Target, arsenate reductase: MTDNIRIFHNPRCSKSRQTLALIEESGVEPTVIKYLETPPTPEELRDLLTKLDMPARDLLRKGEDAYKENNLSDPQLSDDALIEAMVKFPKLIERPIVAKGDKAIIGRPPERVNTLL

Starting minibinder: SAKAIYKRGLRAFRKSLFRFFYEQNGGDAALAQAALDAQFSKMDIEEEFEDYLEYLRAGGRSVRAFLRREMQ

The two are predicted to dock like this:
């Protein structure tokens, strides 16, 4: 039984494209989620963070305008507040995220995806 | 210095990226800037530049070829 591979993909991101290419070259056809068009729900993000084994703050792209404009550097913000910010401003989400079963990785470098293949 | 070289390269890359959007938008500077800003944050541009540097190290030939591949 083969667990489905999901990639949270940004087609304009080279690392996201390279990661997708590695998955496809291995003979797997992943579910491609364009998270900038269809943002994950808060529940999906919590699930991804669990599989990644990281706090919400570690998933944030801190150089984005939304990070500064919404004062996301404030250490008193809860994980839930950061998750809601990522849902509202999905450019904040580090990419690509690749999930399979109980595991996930960020394809930076893209070759990290090989641990799931 | 390596930092100064990097900053000069990034500035040149930003100009090339703007020129790409300028040509795509019929030579209208305001429309080109708006389209660029809608698609790329400041952080996105810096990451694209770093990807461009990797492309060059892998034998890539020009910024124009890189941008055509990226934007398809």
């Amino acid at each position: 039984m083969t667990d489905n591979i999901r990639i949270f993909h940004n087609p304009r991101c080279s690392k996201s494209r390279q990661t997708l290419a590695l998955i496809e070259e291995s003979g797997v056809e992943p579910t491609v989620i364009k998270y900038l068009e269809t943002p994950p729900t808060p529940e999906e993000l919590r699930d991804l963070l669990t599989k990644l084994d990281m706090p919400a703050r570690d998933l944030l792209r801190k150089g984005e305008d939304a990070y500064k404009e919404n004062n996301l550097s404030d250490p008193q913000l809860s994980d839930d507040a950061l998750i809601e910010a990522m849902v509202k401003f999905p450019k904040l989400i580090e990419r690509p995220i690749v999930a399979k079963g109980d595991k996930a990785i960020i394809g930076r470098p893209p070759e990290r995806v090989n641990t799931l293949l | 210095s390596a930092k100064a070289i990097y900053k000069r390269g990034l500035r040149a890359f930003r100009k090339s990226l703007f020129r790409f959007f300028y040509e795509q938008n019929g030579g209208d500077a305001a429309l080109a800037q708006a389209a660029l800003d809608a698609q790329f944050s400041k952080m996105d541009i810096e990451e694209e530049f770093e990807d461009y540097l990797e492309y060059l190290r892998a034998g890539g030939r020009s910024v124009r070829a890189f941008l055509r591949r990226e934007m398809q």

All structures and effects on binding described here are computed, with each outcome resting on an interface score rather than an experiment.

## Variant 1

Q: Binder M43, in helix 3, packs against target R61 and G63. What does M43->Q do?

A: The variant is about level by the score, so the starting design remains the parent. Glutamine keeps the packing and hydrogen-bonds to the G63 backbone, while binder E70 gains a hydrogen bond to target S14. These additions bring no clear predicted benefit.

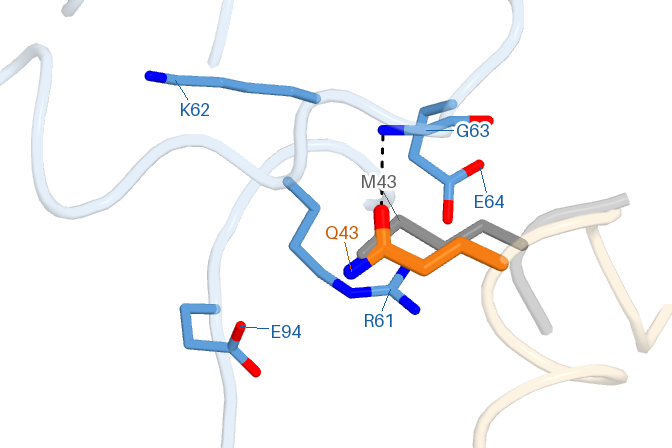
M43->Q near target R61, G63 and E64, with the old side chain gray, the new one orange and target residues blue. Dashes in these pictures mark polar contacts in a single prediction; the text goes by what most predictions agree on, which may be fewer bonds.

## Variant 2

Q: Binder D51, in helix 3, rests against target S14 and forms a salt bridge with K15. How does D51->Y fare?

A: It is inferior by the score, with no reliable placement on the target. A bulky, neutral ring probably cannot replace the charge pairing with K15.

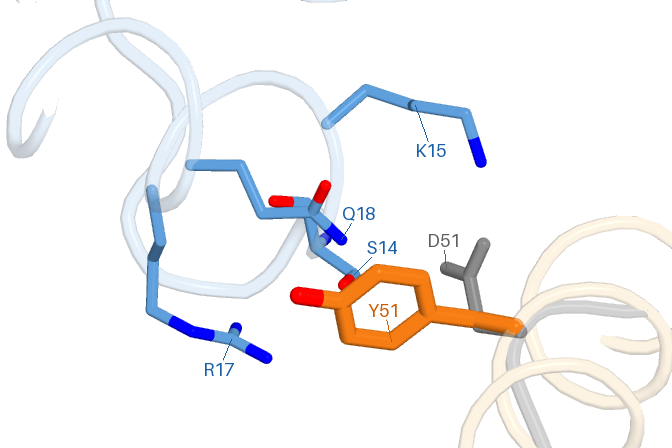
D51->Y overlaid on the parent's pose, near target S14 and K15.

## Variant 3

Q: Binder D44 pairs with target R61 and R95, E47 with both of those and R108, and E54 with K15, while M71 grazes R12. What follows from D44->P/E47->R/E54->F/M71->Y?

A: The score rates this variant inferior, and its binding mode is uncertain. Removing three acids that face basic residues and putting proline in helix 3 are plausible costs, but they cannot be separated.

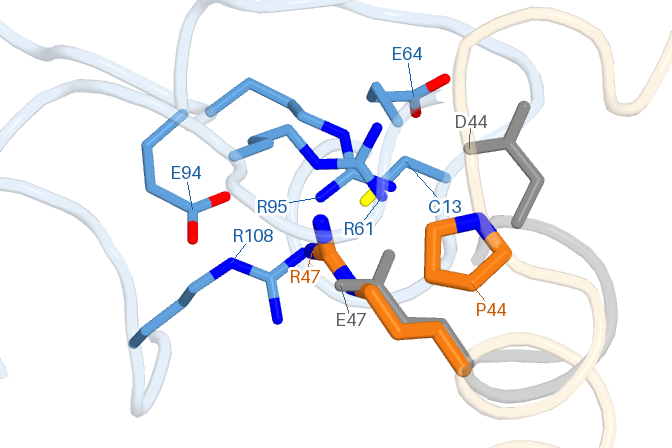
E47->R and D44->P overlaid on the parent's pose, near target R61, R95 and R108.

## Variant 4

Q: Binder M43 lies against the target loop carrying R61 and G63. What happens with M43->Y?

A: The result is inferior by the score, and no dependable pose emerges. Since glutamine is tolerated, the site may suit slender, flexible side chains better than a rigid ring.

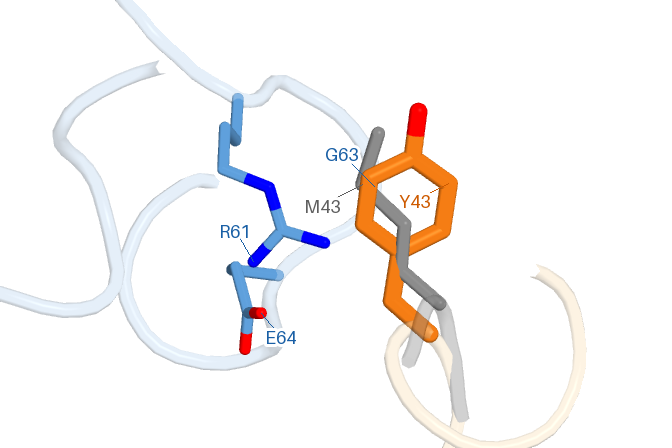
M43->Y beside target R61, G63 and E64.

## Variant 5

Q: Binder M43 touches target R61 and G63, E47 pairs with R61, R95 and R108, E54 with K15, and E70 with R17. How does M43->Y/E47->L/E54->Q/E70->L compare?

A: By the score it is far inferior, with an unresolved pose. Tyrosine at 43 is already unfavorable alone, and removing three salt-bridging acids probably adds to the cost.

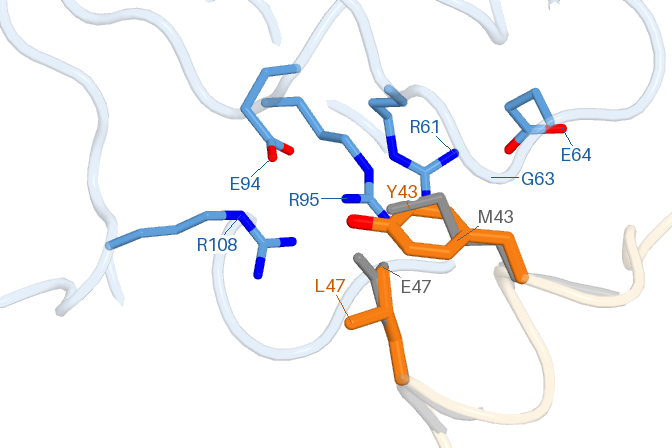
E47->L and M43->Y overlaid on the parent's pose, near target R61, G63, R95 and R108.

## Variant 6

Q: Binder D44, in helix 3, bridges target R61 and R95 but also sits near the like-charged E64. What does D44->N do?

A: Asparagine is inferior by the score and leaves the docking uncertain. It keeps the size but drops the charge, suggesting that attraction to the arginines outweighs repulsion from E64.

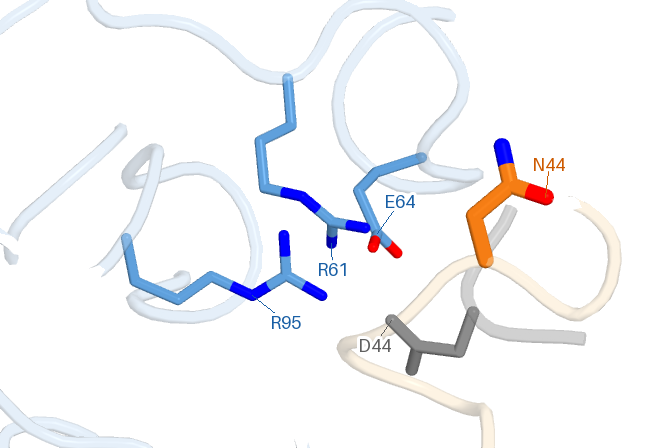
D44->N overlaid on the parent's pose, near target R61, E64 and R95.

## Variant 7

Q: Binder Q39, in helix 2, packs against target R12 and hydrogen-bonds to it. What comes of Q39->D?

A: This variant is far superior by the score and becomes the parent. Aspartate keeps the packing and forms a salt bridge with R12. Binder F40 now also packs against R12, and binder E48 meets target C13 and hydrogen-bonds to the S14 backbone. The gain may reflect closer seating along this whole stretch as well as the charge pair.

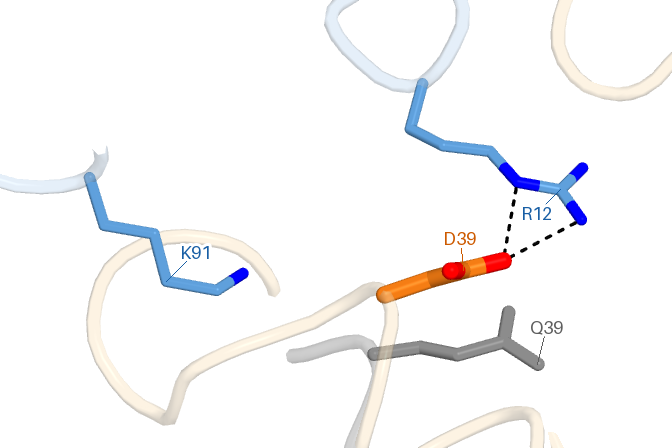
Q39->D near target R12 and K91.

## Variant 8

Q: In this parent, binder D44 forms salt bridges with target R61, K91 and R95. How does D44->E fare?

A: It is inferior by the score. Glutamate still pairs with K91 and R95 and stays near target E64, but loses R61. Taken with the asparagine result, this suggests that both charge and short reach matter.

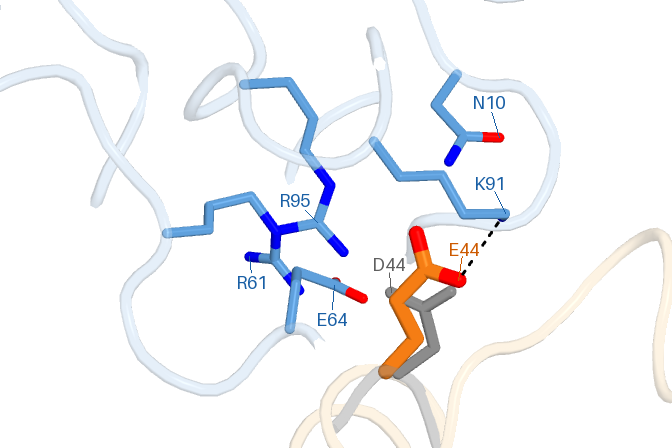
D44->E among target R61, E64, K91 and R95.

## Variant 9

Q: Binder E48, in helix 3, packs against target C13 and S14 and hydrogen-bonds to the S14 backbone and side chain. What about E48->P?

A: The score marks it far inferior, and the complex has no trustworthy pose. Proline cannot make those side-chain hydrogen bonds and may distort the helix carrying binder D44, E47 and D51.

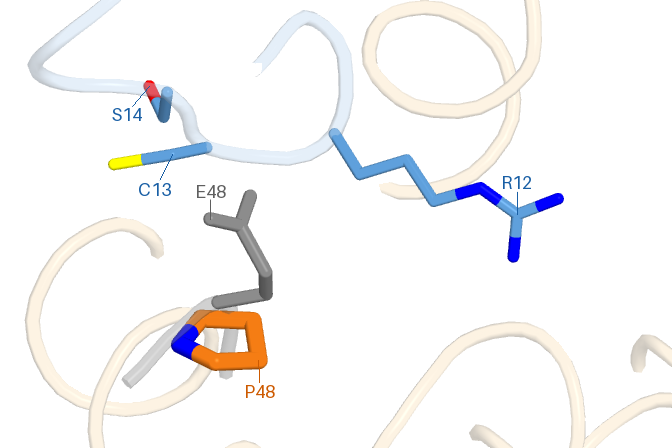
E48->P beside target R12, C13 and S14.

## Variant 10

Q: Binder F21, in helix 1, touches target R12, E47 pairs with three arginines, E48 contacts C13 and S14, and E70 pairs with R17. What does F21->I/E47->R/E48->K/E70->D do?

A: The combination is far inferior by the score, and its placement is unclear. Two charge reversals facing a basic surface are a likely cause, though no swap is tested alone.

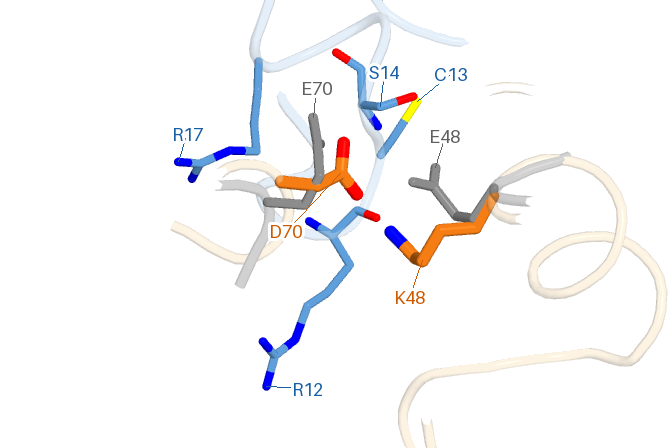
E70->D and E48->K overlaid on the parent's pose, near target R12, C13, S14 and R17.

## Variant 11

Q: Binder E70, in the loop after helix 4, makes a salt bridge and a backbone hydrogen bond with target R17. How does E70->N compare?

A: It is superior by the score and becomes the parent, retaining D39. Asparagine gives up the salt bridge, keeps the backbone bond and packs against target S14. Fit may count for more than charge here.

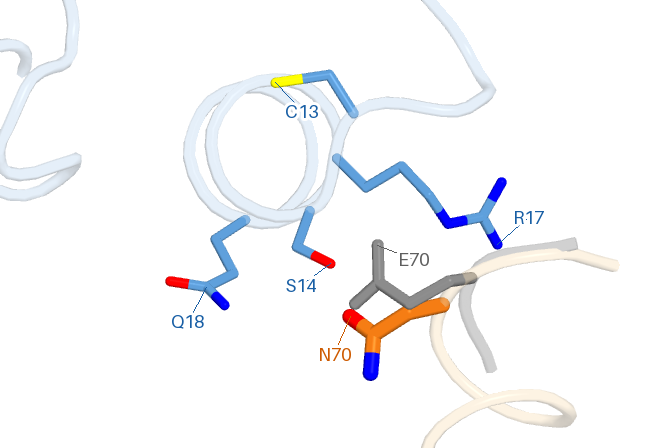
E70->N near target S14, R17 and Q18.

## Variant 12

Q: Binder F21, D39 and M71 all pack against target R12, with D39 adding a salt bridge and M71 a backbone hydrogen bond. Binder M43 lies against target R61, G63 and E64. What follows from F21->Y/D39->W/M43->Q/M71->L?

A: Together they are superior by the score, and all four carry forward with N70. W39 packs against R12 without a salt bridge, Y21 only brushes R12, and L71 lightly touches P11 and R17. Q43 packs against G63 and hydrogen-bonds to its backbone.

Binder F66 gains contact with target S14, while binder N70 trades its S14 contact and backbone bond for packing against target R17 and A21. An aromatic ring can pair well with arginine, which may explain why the acid at 39 is dispensable, but no single swap can be credited.

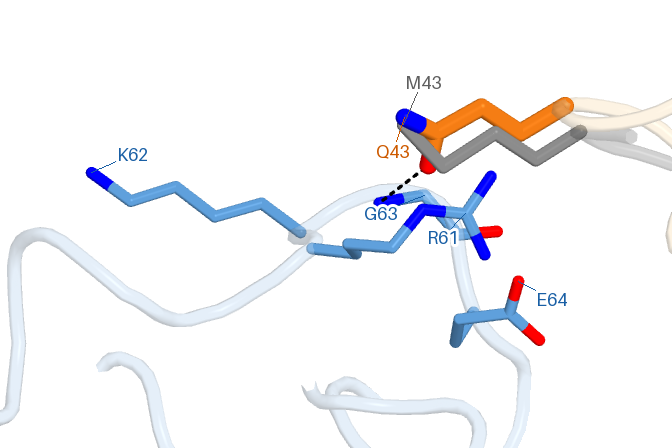
M43->Q beside target R61, K62, G63 and E64.

## Variant 13

Q: Binder A38 makes a backbone hydrogen bond with target K91, E47 bridges three arginines, E48 contacts C13 and S14, and L67 grazes R17. How does A38->G/E47->D/E48->Q/L67->M fare?

A: These chemically modest swaps are far inferior by the score, with no convincing pose. Shortening the acid at 47, neutralizing 48 or loosening helix 2 with glycine could each contribute.

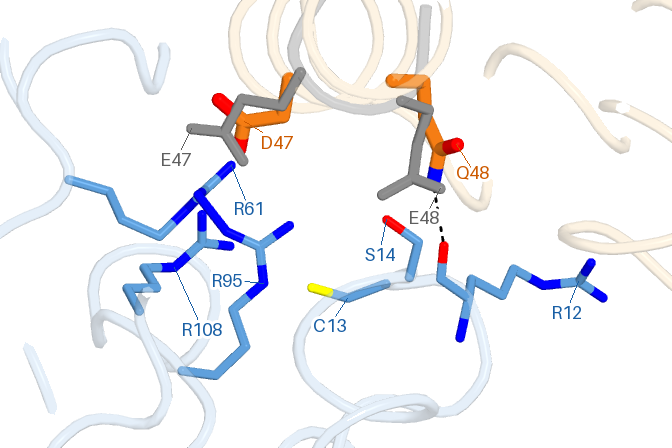
E47->D and E48->Q near target C13, S14, R61, R95 and R108.

## Variant 14

Q: Binder Y21 and L67 lightly touch target R12 and R17, respectively, while D44 pairs with R61 and R95, and E48 meets C13 and S14. What does Y21->L/D44->N/E48->R/L67->I do?

A: By the score, the variant is far inferior, and its docking is doubtful. D44->N is unfavorable alone in an earlier parent, and arginine at 48 may add repulsion from the basic surface.

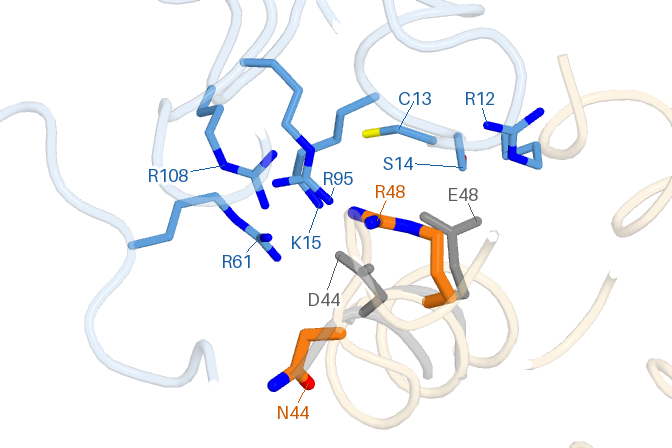
D44->N and E48->R overlaid on the parent's pose, near target C13, S14, R61 and R95.

## Variant 15

Q: Binder Q43 packs against target G63 and hydrogen-bonds to its backbone. What happens with Q43->Y?

A: Tyrosine is far inferior by the score, with no secure placement. It now falls behind both methionine and glutamine, supporting the inference that a ring fits poorly against this loop.

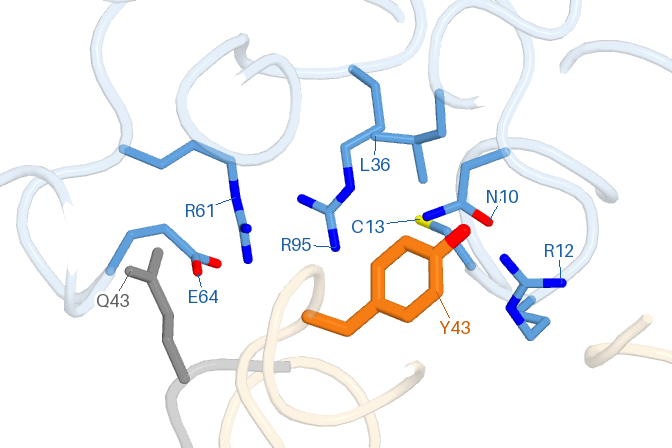
Q43->Y overlaid on the parent's pose, with target R61, E64 and R95.

## Variant 16

Q: Binder A38, in helix 2, makes a backbone hydrogen bond with target K91. How does A38->K compare?

A: It is inferior by the score, so the parent stays. The backbone bond survives, while binder N70 regains its S14 contact and R17 backbone bond and loses target A21. The contacts offer no clear explanation, though a positive charge near K91 may be unfavorable.

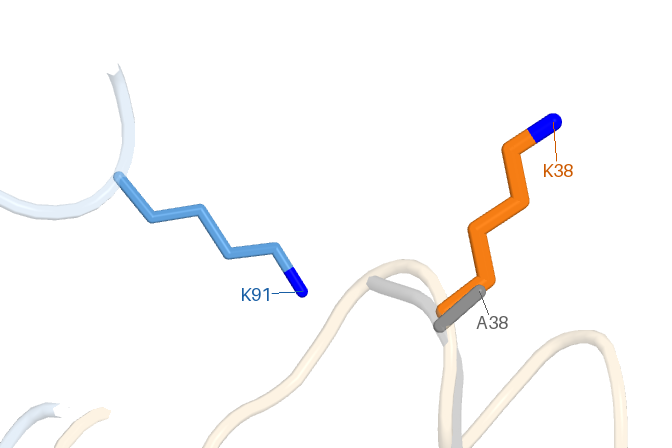
A38->K beside target K91.

## What the predictions favor

The best design is variant 12, which is far superior to the start by the score and has a confidently predicted interface. It carries F21->Y/Q39->W/M43->Q/E70->N/M71->L.

Final sequence: SAKAIYKRGLRAFRKSLFRFYYEQNGGDAALAQAALDAWFSKQDIEEEFEDYLEYLRAGGRSVRAFLRRNLQ

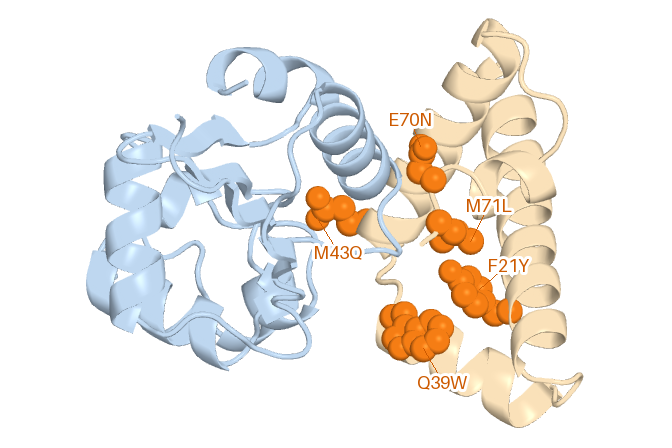
The final complex, with the target pale blue, the binder pale orange and side chains that differ from the start as orange spheres.

The predictions favor an acidic face on binder helix 3. D44 needs a short acid to meet target R61 and R95, E47 pairs with those and R108, and D51 pairs with K15. E48 supplies packing and a backbone hydrogen bond at target C13 and S14. The case for E47 is less direct, since it changes only alongside other swaps.

Around that core, fit appears to matter more than charge. Target R12 accepts aspartate or, in combination with other swaps, tryptophan at binder 39, with F40 alongside. Binder 43 suits glutamine or methionine against target G63, binder 70 favors asparagine near target R17, and binder 38 does better as alanine than lysine.

The predictions argue against tyrosine at binder 43 or 51, proline in helix 3, and neutralizing or lengthening D44. Positive charges at 47 or 48 also look unfavorable, though that evidence comes only from combined swaps.